# Antibody Fv design against a Bacillales HPr protein

The target was an HPr family phosphocarrier protein from Bacillales, and the binder was an antibody Fv.

Target sequence: MNKTYTIPFSEGLHARPASQFVQLVQDFDGHVQIDKEGKRINGKSVIHIMTLGAKKGDQLTIALTGEETAEAELFARLDDFFSA

Starting design: VH: DVQLQESGPSLVKPSQTLSLTCSVTGDSISSDAWSWIRKFPGNRLEYMGYVYDDESTYYNPSLKSRISITRDTSKNQYYLDLNSVTTEDTATYYCANIDKGYWGQGTLVTVSA VL: DIVLTQSPATLSVTPGNSVSLSCRASQSVYMLLHWYQQKSHESPRLLIKYASTRLSGIPSRFRGRGRGTRFRLSINSVETEDFGMYFCQQLGDTPLTFGGGTKLEIK

Predicted complex (target, then binder):
Amino acid sequence: MNKTYTIPFSEGLHARPASQFVQLVQDFDGHVQIDKEGKRINGKSVIHIMTLGAKKGDQLTIALTGEETAEAELFARLDDFFSA
Amino acid sequence: DVQLQESGPSLVKPSQTLSLTCSVTGDSISSDAWSWIRKFPGNRLEYMGYVYDDESTYYNPSLKSRISITRDTSKNQYYLDLNSVTTEDTATYYCANIDKGYWGQGTLVTVSA
Amino acid sequence: DIVLTQSPATLSVTPGNSVSLSCRASQSVYMLLHWYQQKSHESPRLLIKYASTRLSGIPSRFRGRGRGTRFRLSINSVETEDFGMYFCQQLGDTPLTFGGGTKLEIK
Repeated sequence: MNKTYTIPFSEGLHARPASQFVQLVQDFDGHVQIDKEGKRINGKSVIHIMTLGAKKGDQLTIALTGEETAEAELFARLDDFFSA
Repeated sequence: DVQLQESGPSLVKPSQTLSLTCSVTGDSISSDAWSWIRKFPGNRLEYMGYVYDDESTYYNPSLKSRISITRDTSKNQYYLDLNSVTTEDTATYYCANIDKGYWGQGTLVTVSA
Repeated sequence: DIVLTQSPATLSVTPGNSVSLSCRASQSVYMLLHWYQQKSHESPRLLIKYASTRLSGIPSRFRGRGRGTRFRLSINSVETEDFGMYFCQQLGDTPLTFGGGTKLEIK
């Protein structure tokens, strides 16, 4: 299952937003992939997130691979995270 | 099982370039960030930098423009070049994947006239 | 650069007792802190990532906690295999930096 989000944060995905994202996804039992313009990275790695250079307004496609109910629950939290 | 193995000279003269190879088995270096870390006498660890899957790099500013980290995905190897070394560069050098917790055995490099 | 100060520098403990190791950051690193163990003549072994997430295969007696500038690694009922050096590493800002280490030794 995947969803596309637009980054709303002035910091992009750096500093506090990057830490909050990693914290949201860290305990998900499965894989978390972030795709930015074809560059695919491990969403559980802050080092990988830093390499994206993601800025406010950039679009990210997040793909979750795990148990269906757990994916839905995490996407609900990601919806809230990216709406801030 | 994933293994990282450092190779290269154990002795380098001041002003020369220190060149090391990390050979990786059991995982592909074509993705992920692959790092070099060194440990000085007295147990001080210094993060040197990484190379990433799109050839992008990060280097510790303390190494200025002396450092280069490159890779050859066809050999599943990545490399450290440290230019203009001094005795202060004497350390045990590790290749590592920080996120996965993989570290090589380390190789001691002594810089001495 | 973010400075990580580990205390105590040396901790002597009798096997079976519990200990707590401290790592303090000069500025907030959020929860972006790893803990390593390094025994003599071995490479570092990653124990805890992101302050509290224990890696697979690491015994449950190792627990990490903390956020911001103050972090602790607890070892409940220390075993003889646990003696060695322990390092913290921050990933909150570049350059990535390490603490000076705590030596855990037999009392």

The site was mostly helical, covering target R16, S19, V22, Q23, Q26, V46, I47, H48, M50 and T51. It also included K39 on a strand and A15, D27, K44 and S45 in loops. Numbering runs sequentially along each chain.

All structures and binding changes here were computed, not measured. Each mutant was built on the current lead and compared with it.

## Light-chain P95N

Light-chain P95, in CDR-L3, had no stable contact with the target. P95N seemed to enhance predicted affinity, and the mutant became the current lead. The asparagine made no stable contact either, so contacts did not explain the gain, though removing proline may have relaxed the loop.

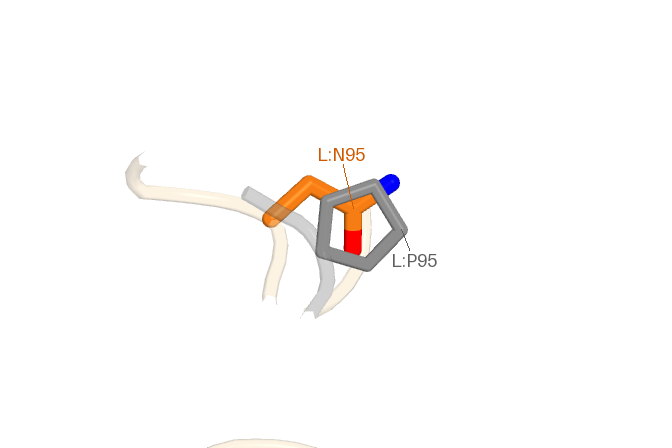
Light-chain P95N, with no target residue close enough to draw; close-ups show old side chains in gray, new ones in orange and target residues in blue. The close-ups each come from a single predicted structure, whose polar contacts are dashed; the text follows the consensus of the predictions, so the two can differ.

## Heavy-chain Y52L with light-chain G92N and D93K

Heavy-chain Y52, in CDR-H2, lay against target K39, I41, H48 and T51 and hydrogen-bonded to H48. In CDR-L3, G92 had no stable contact and D93 grazed target M50.

The combination was expected to weaken binding and was dropped. L52 reached only T51, the new light-chain residues merely brushed the target, and heavy-chain D32 lost its hydrogen bond to H48. Thinner contact around H48 may have contributed.

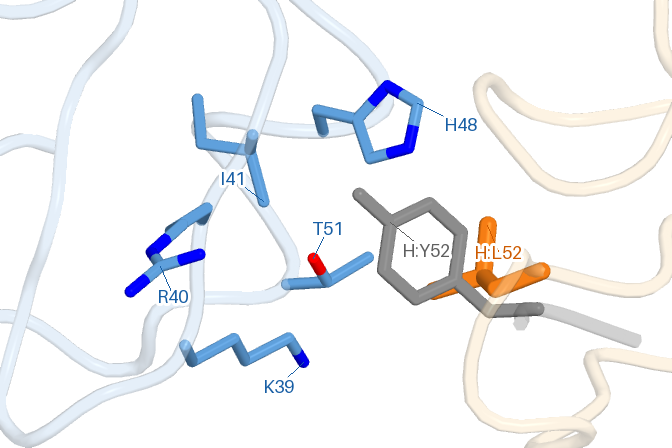
Heavy-chain Y52L beside target K39, I41, H48 and T51.

## Heavy-chain D32Y and Y50G with light-chain Y30P

Heavy-chain D32 (CDR-H1) hydrogen-bonded to target H48, and heavy-chain Y50 (CDR-H2) rested on I47 and T51. Light-chain Y30 (CDR-L1) covered target A15, R16 and S19.

Predicted binding after these mutations was much reduced, and the lead stood. The complex could not be modelled with confidence. Removing two contacting rings and a polar anchor at once plausibly left too little support.

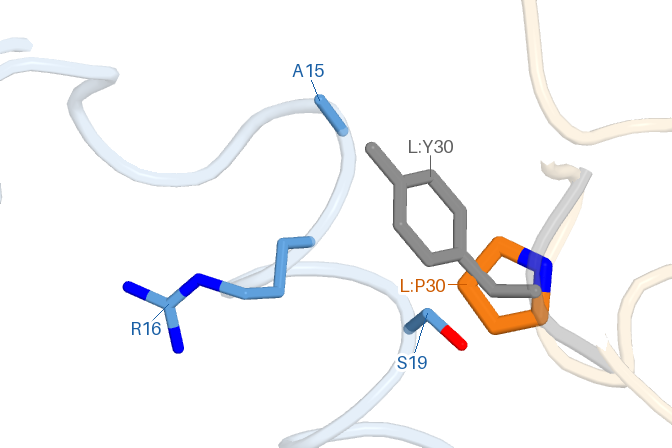
Light-chain Y30P laid onto the earlier design's pose, near target A15, R16 and S19.

## Heavy-chain Y52L and D99E with light-chain D93K

Heavy-chain Y52 spanned target K39, I41, H48 and T51, heavy-chain D99 (CDR-H3) hydrogen-bonded to S45, and light-chain D93 grazed M50.

This set seemed to diminish predicted affinity and was not kept. The longer E99 held the S45 bond and reached the backbone of target V46 and I47, while K93 still only grazed M50. However, L52 touched just T51, and heavy-chain D32 again lost its bond to H48, which may have outweighed the gains.

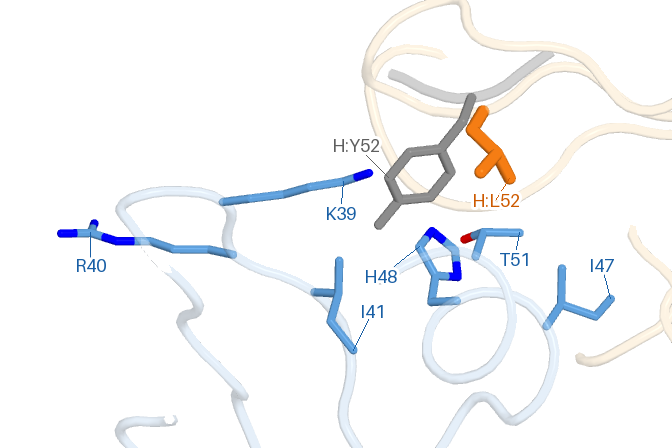
Heavy-chain Y52L with target K39, I41, I47, H48 and T51.

## Light-chain M31G and T94P

Light-chain M31 (CDR-L1) sat against target V22 and Q23, and T94 (CDR-L3) against M50.

The pair was expected to weaken binding, so the lead was unchanged. P94 still met M50, but G31 only skimmed Q23 and Q26, and heavy-chain Y52 lost contact with target I41. Lost packing or altered loop shape could have been responsible, and the two mutations could not be separated.

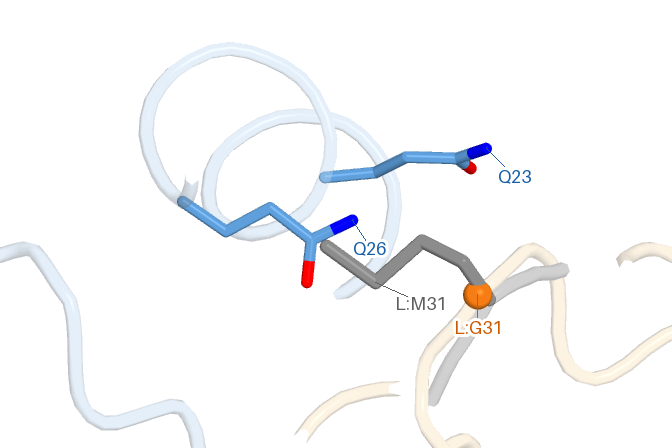
Light-chain M31G near target Q23 and Q26, with the old binder laid onto the new pose.

## Heavy-chain S56D with light-chain T53F

Heavy-chain S56 (CDR-H2) was in marginal contact with target K39, while light-chain T53 (CDR-L2) had no stable partner.

Predicted binding after these mutations was tentatively improved, and both entered the current lead. D56 formed a salt bridge with K39, replacing the one from heavy-chain D54, and packed against target T51. F53 spread across target Q23, Q26 and D27, where a flat ring could cover the methylene groups of polar side chains. Light-chain M31 and Y50 gained backbone hydrogen bonds to target S19 and Q23, respectively. Either mutation, or both, could have driven the gain.

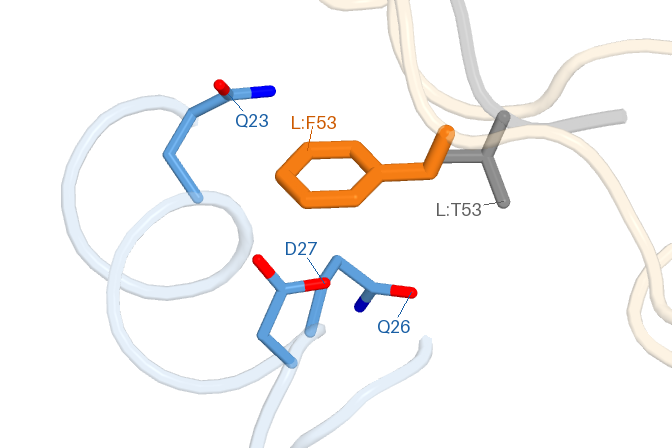
Light-chain T53F beside target Q23, Q26 and D27.

## Heavy-chain Y52L

In the new lead, heavy-chain Y52 still contacted target K39, I41, H48 and T51, but now hydrogen-bonded to the R40 backbone.

Y52L alone seemed to diminish predicted affinity and was set aside. Leucine kept only T51. Heavy-chain Y50 lost its own T51 contact, and D56 lost the salt bridge to K39. In this background, the tyrosine probably helped position its CDR-H2 neighbours.

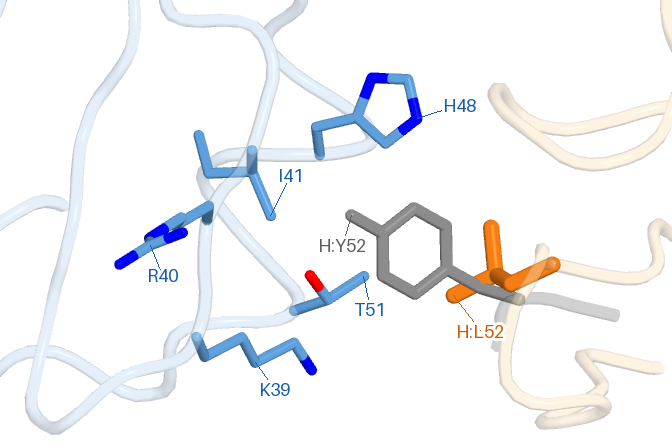
Heavy-chain Y52L with target K39, R40, I41, H48 and T51.

## Heavy-chain D32V and Y52H

Both original heavy-chain residues met target H48, D32 through a hydrogen bond and Y52 as part of its broad contact from K39 to T51.

The double mutant was expected to weaken binding greatly and was rejected. V32 touched H48 but could not hydrogen-bond through its side chain, and the smaller H52 ring only skimmed the tyrosine's packing partners. Loosening both contacts together was a likely cause.

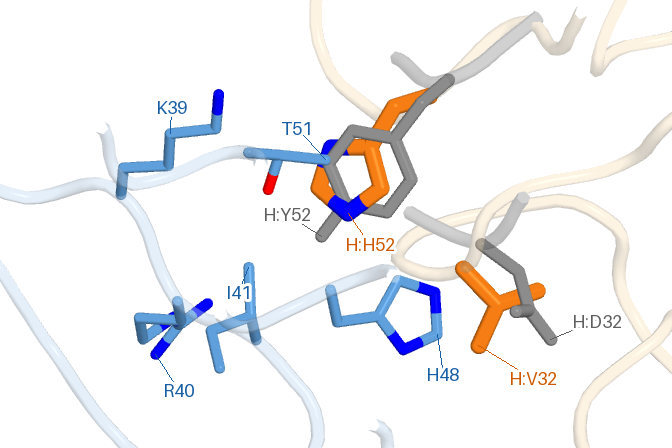
Heavy-chain Y52H and D32V near target K39, I41, H48 and T51.

## Light-chain Y50E and F53N

In CDR-L2, light-chain Y50 packed against target V22, Q26 and V46 and made hydrogen bonds involving Q23 and the K44 and V46 backbone. F53 covered target Q23, Q26 and D27.

Predicted binding after this pair was sharply reduced, and the lead was retained. No reliable pose emerged. Smaller polar residues probably could not replace the two rings, and a carboxylate would have been poorly suited to the target's valines.

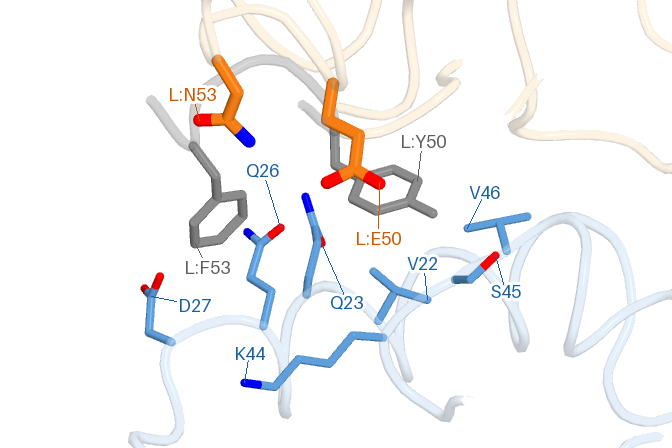
Light-chain Y50E and F53N with target V22, Q23, Q26, D27, K44 and V46.

## Heavy-chain Y52R with light-chain L96F

Heavy-chain Y52 lay across target K39, I41, H48 and T51, and light-chain L96 (CDR-L3) just reached I47.

These mutations seemed to diminish predicted affinity severely and were discarded. F96 gained packing against target I47 and M50, and R52 touched H48 and hydrogen-bonded to T51. However, the arginine put a positive charge close to target K39, and heavy-chain D32 lost its H48 bond. Charge repulsion may have contributed.

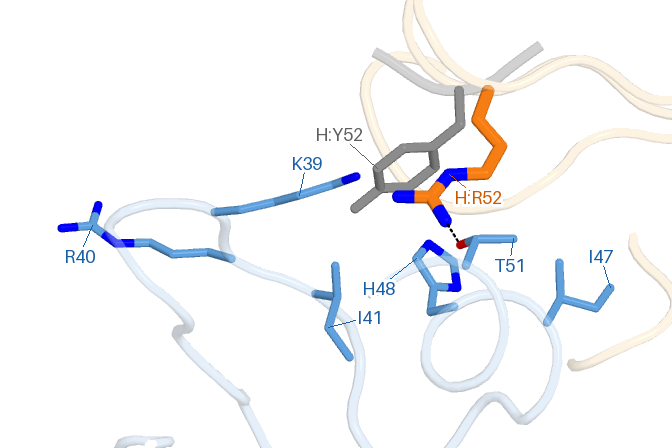
Heavy-chain Y52R beside target K39, H48 and T51.

## Heavy-chain Y52L and D54E with light-chain M31G

Heavy-chain Y52 held its usual contacts with target K39, I41, H48 and T51, while nearby D54 no longer had a stable partner. Light-chain M31 touched target Q23 and hydrogen-bonded to S19 through its backbone.

The trio was expected to improve binding and became the current lead. L52 touched only T51, E54 made no stable contact, and G31 kept just the S19 bond, so the contacts did not account for the gain. Unlike with Y52L alone, heavy-chain D56 kept its salt bridge to K39. The effects of Y52L and M31G apparently depended on the surrounding sequence.

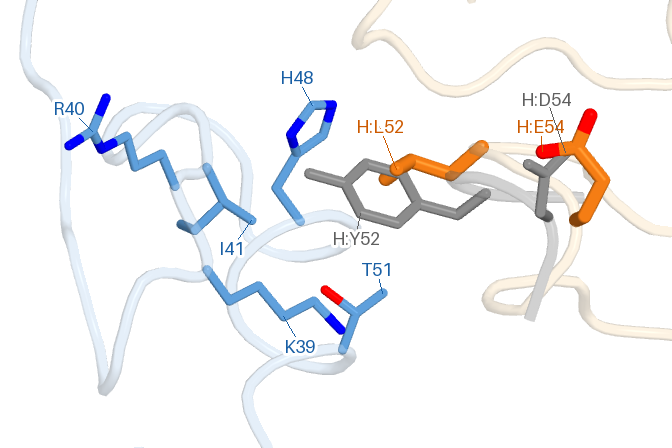
Heavy-chain Y52L and D54E near target K39, I41, H48 and T51.

## Heavy-chain D32Y with light-chain K49V and F53R

Heavy-chain D32 hydrogen-bonded to target H48. Light-chain K49, a framework residue, grazed target Q26, and F53 covered Q23, Q26 and D27.

Predicted binding after these changes was greatly reduced, and none was kept. Y32 met target N42 instead of H48, and V49 had no stable contact. R53 formed a salt bridge with D27, but light-chain Y50 lost its hydrogen bonds to the target. An exposed ion pair was probably poor compensation for these losses.

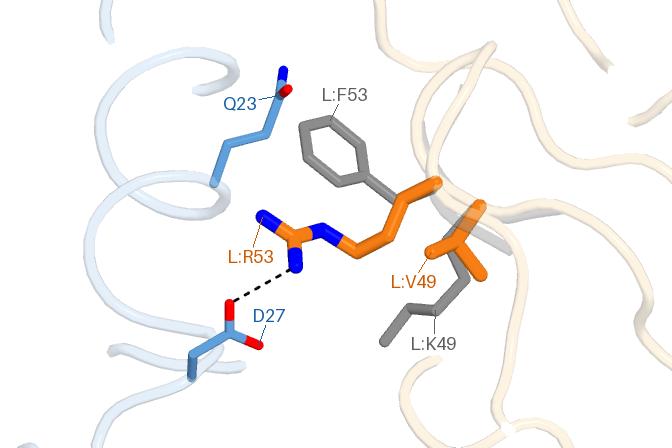
Light-chain F53R and K49V near target Q23 and D27, with the old binder laid onto the new pose.

## Heavy-chain D32F and Y50G with light-chain Y30E

Heavy-chain D32 bonded to target H48, heavy-chain Y50 rested on I47 and T51, and light-chain Y30 covered A15, R16 and S19.

The mutant seemed to have far lower predicted affinity and was dropped. F32 lay against target N42 and K44, and G50 had no stable contact. E30 touched A15 and R16 without forming a salt bridge. Heavy-chain I98 also came away from I47, suggesting that the hydrophobic centre had loosened.

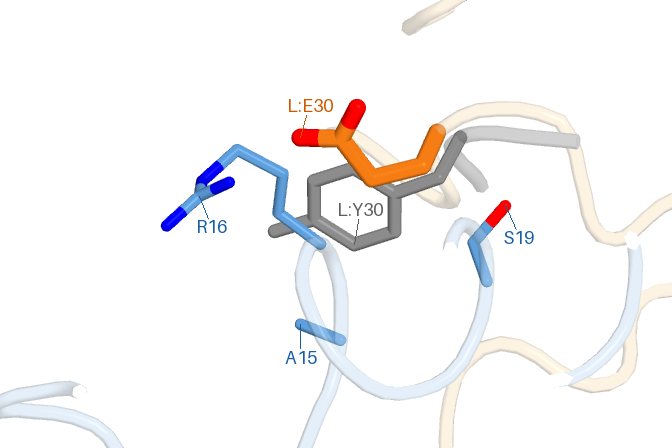
Light-chain Y30E with target A15, R16 and S19.

## Light-chain F53L

Light-chain F53 lay across target Q23, Q26 and D27.

F53L was expected to weaken binding greatly, and phenylalanine stayed. Leucine reached only Q26, and light-chain Y50 lost its backbone hydrogen bond to Q23. This single mutation suggested that the position needed the ring's breadth as well as its hydrophobicity.

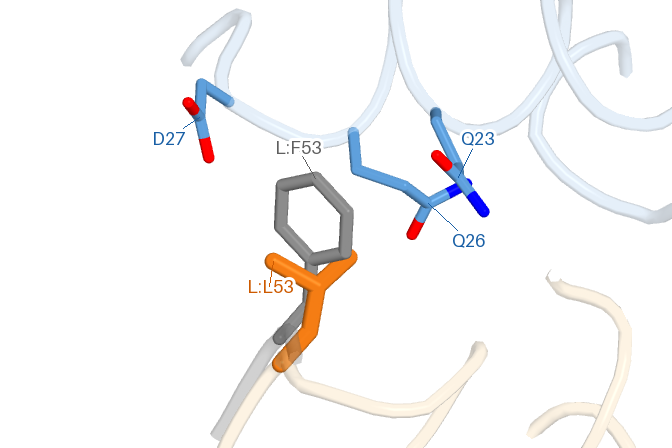
Light-chain F53L beside target Q23, Q26 and D27.

## Heavy-chain A33S with light-chain F53V and L91R

Heavy-chain A33 (CDR-H1) lightly touched target I47 and H48. Light-chain F53 covered target Q23, Q26 and D27, and L91 (CDR-L3) packed against V46 and I47.

Predicted binding after these mutations fell steeply, and the lead stood. The pose was too uncertain to assign contacts. Losing the F53 ring and placing a charge against hydrophobic V46 and I47 were both plausible causes.

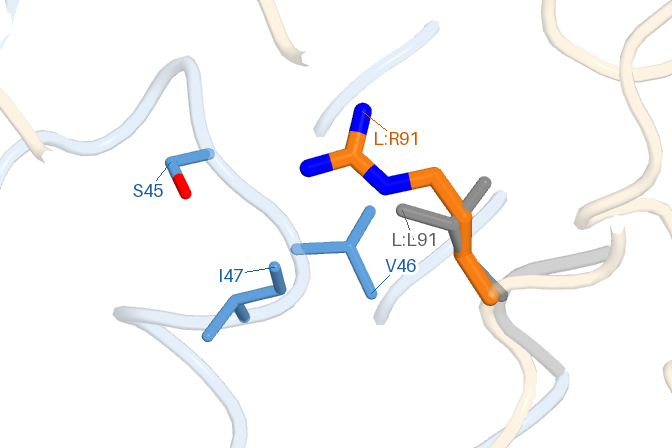
Light-chain L91R near target S45, V46 and I47.

## Heavy-chain D56G and D99E with light-chain F53R

Heavy-chain D56 paired with target K39 and touched T51, and heavy-chain D99 hydrogen-bonded to S45. Light-chain F53 covered Q23, Q26 and D27.

The set seemed to diminish predicted affinity greatly and was not carried forward. G56 had no stable contact, and E99 traded the S45 bond for bonds to the V46 and I47 backbone. R53 paired with D27, touched Q26 and bonded to the Q23 backbone. These polar contacts apparently could not offset losing the ring and the K39 salt bridge.

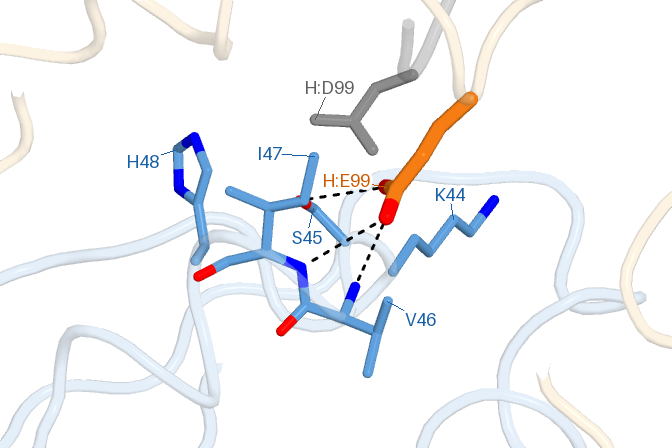
Heavy-chain D99E with target S45, V46 and I47.

## Final design

The best design carried heavy-chain Y52L, D54E and S56D with light-chain M31G, T53F and P95N. It was predicted to bind far better than the start, with a confidently modelled interface.

Final sequence: VH: DVQLQESGPSLVKPSQTLSLTCSVTGDSISSDAWSWIRKFPGNRLEYMGYVLDEEDTYYNPSLKSRISITRDTSKNQYYLDLNSVTTEDTATYYCANIDKGYWGQGTLVTVSA VL: DIVLTQSPATLSVTPGNSVSLSCRASQSVYGLLHWYQQKSHESPRLLIKYASFRLSGIPSRFRGRGRGTRFRLSINSVETEDFGMYFCQQLGDTNLTFGGGTKLEIK

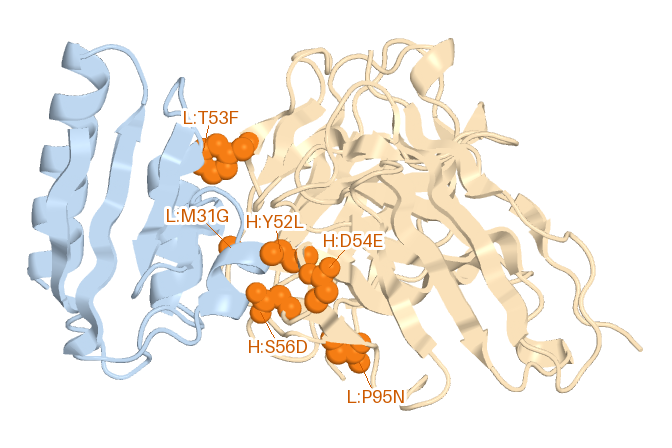
The final complex, with the target in pale blue, the binder in pale orange and side chains that differ from the start as orange spheres.

## What the target wanted from a binder

The predictions favored hydrophobic cover for target V46 and I47, supplied by light-chain L32 and L91, heavy-chain I98, and Y50 of both chains. Light-chain aromatics covered the neighbouring surface, with Y30 over target A15, R16 and S19, Y50 over V22 and Q26, and F53 over Q23, Q26 and D27. The evidence was clearest for F53, where even leucine was costly.

Short acidic heavy-chain residues suited the polar contacts: D32 for target H48, D56 for K39 and D99 for S45. Leucine at heavy-chain 52 and glycine at light-chain 31 were favored only together with heavy-chain D54E.

The predictions argued against shrinking the aromatics at light-chain 30, 50 and 53 or heavy-chain 50, and against replacing heavy-chain D32 with a hydrophobic residue. They also disfavored positive charge near target K39 or against V46 and I47. Most of these cautions came from combined mutants, so individual contributions remained uncertain.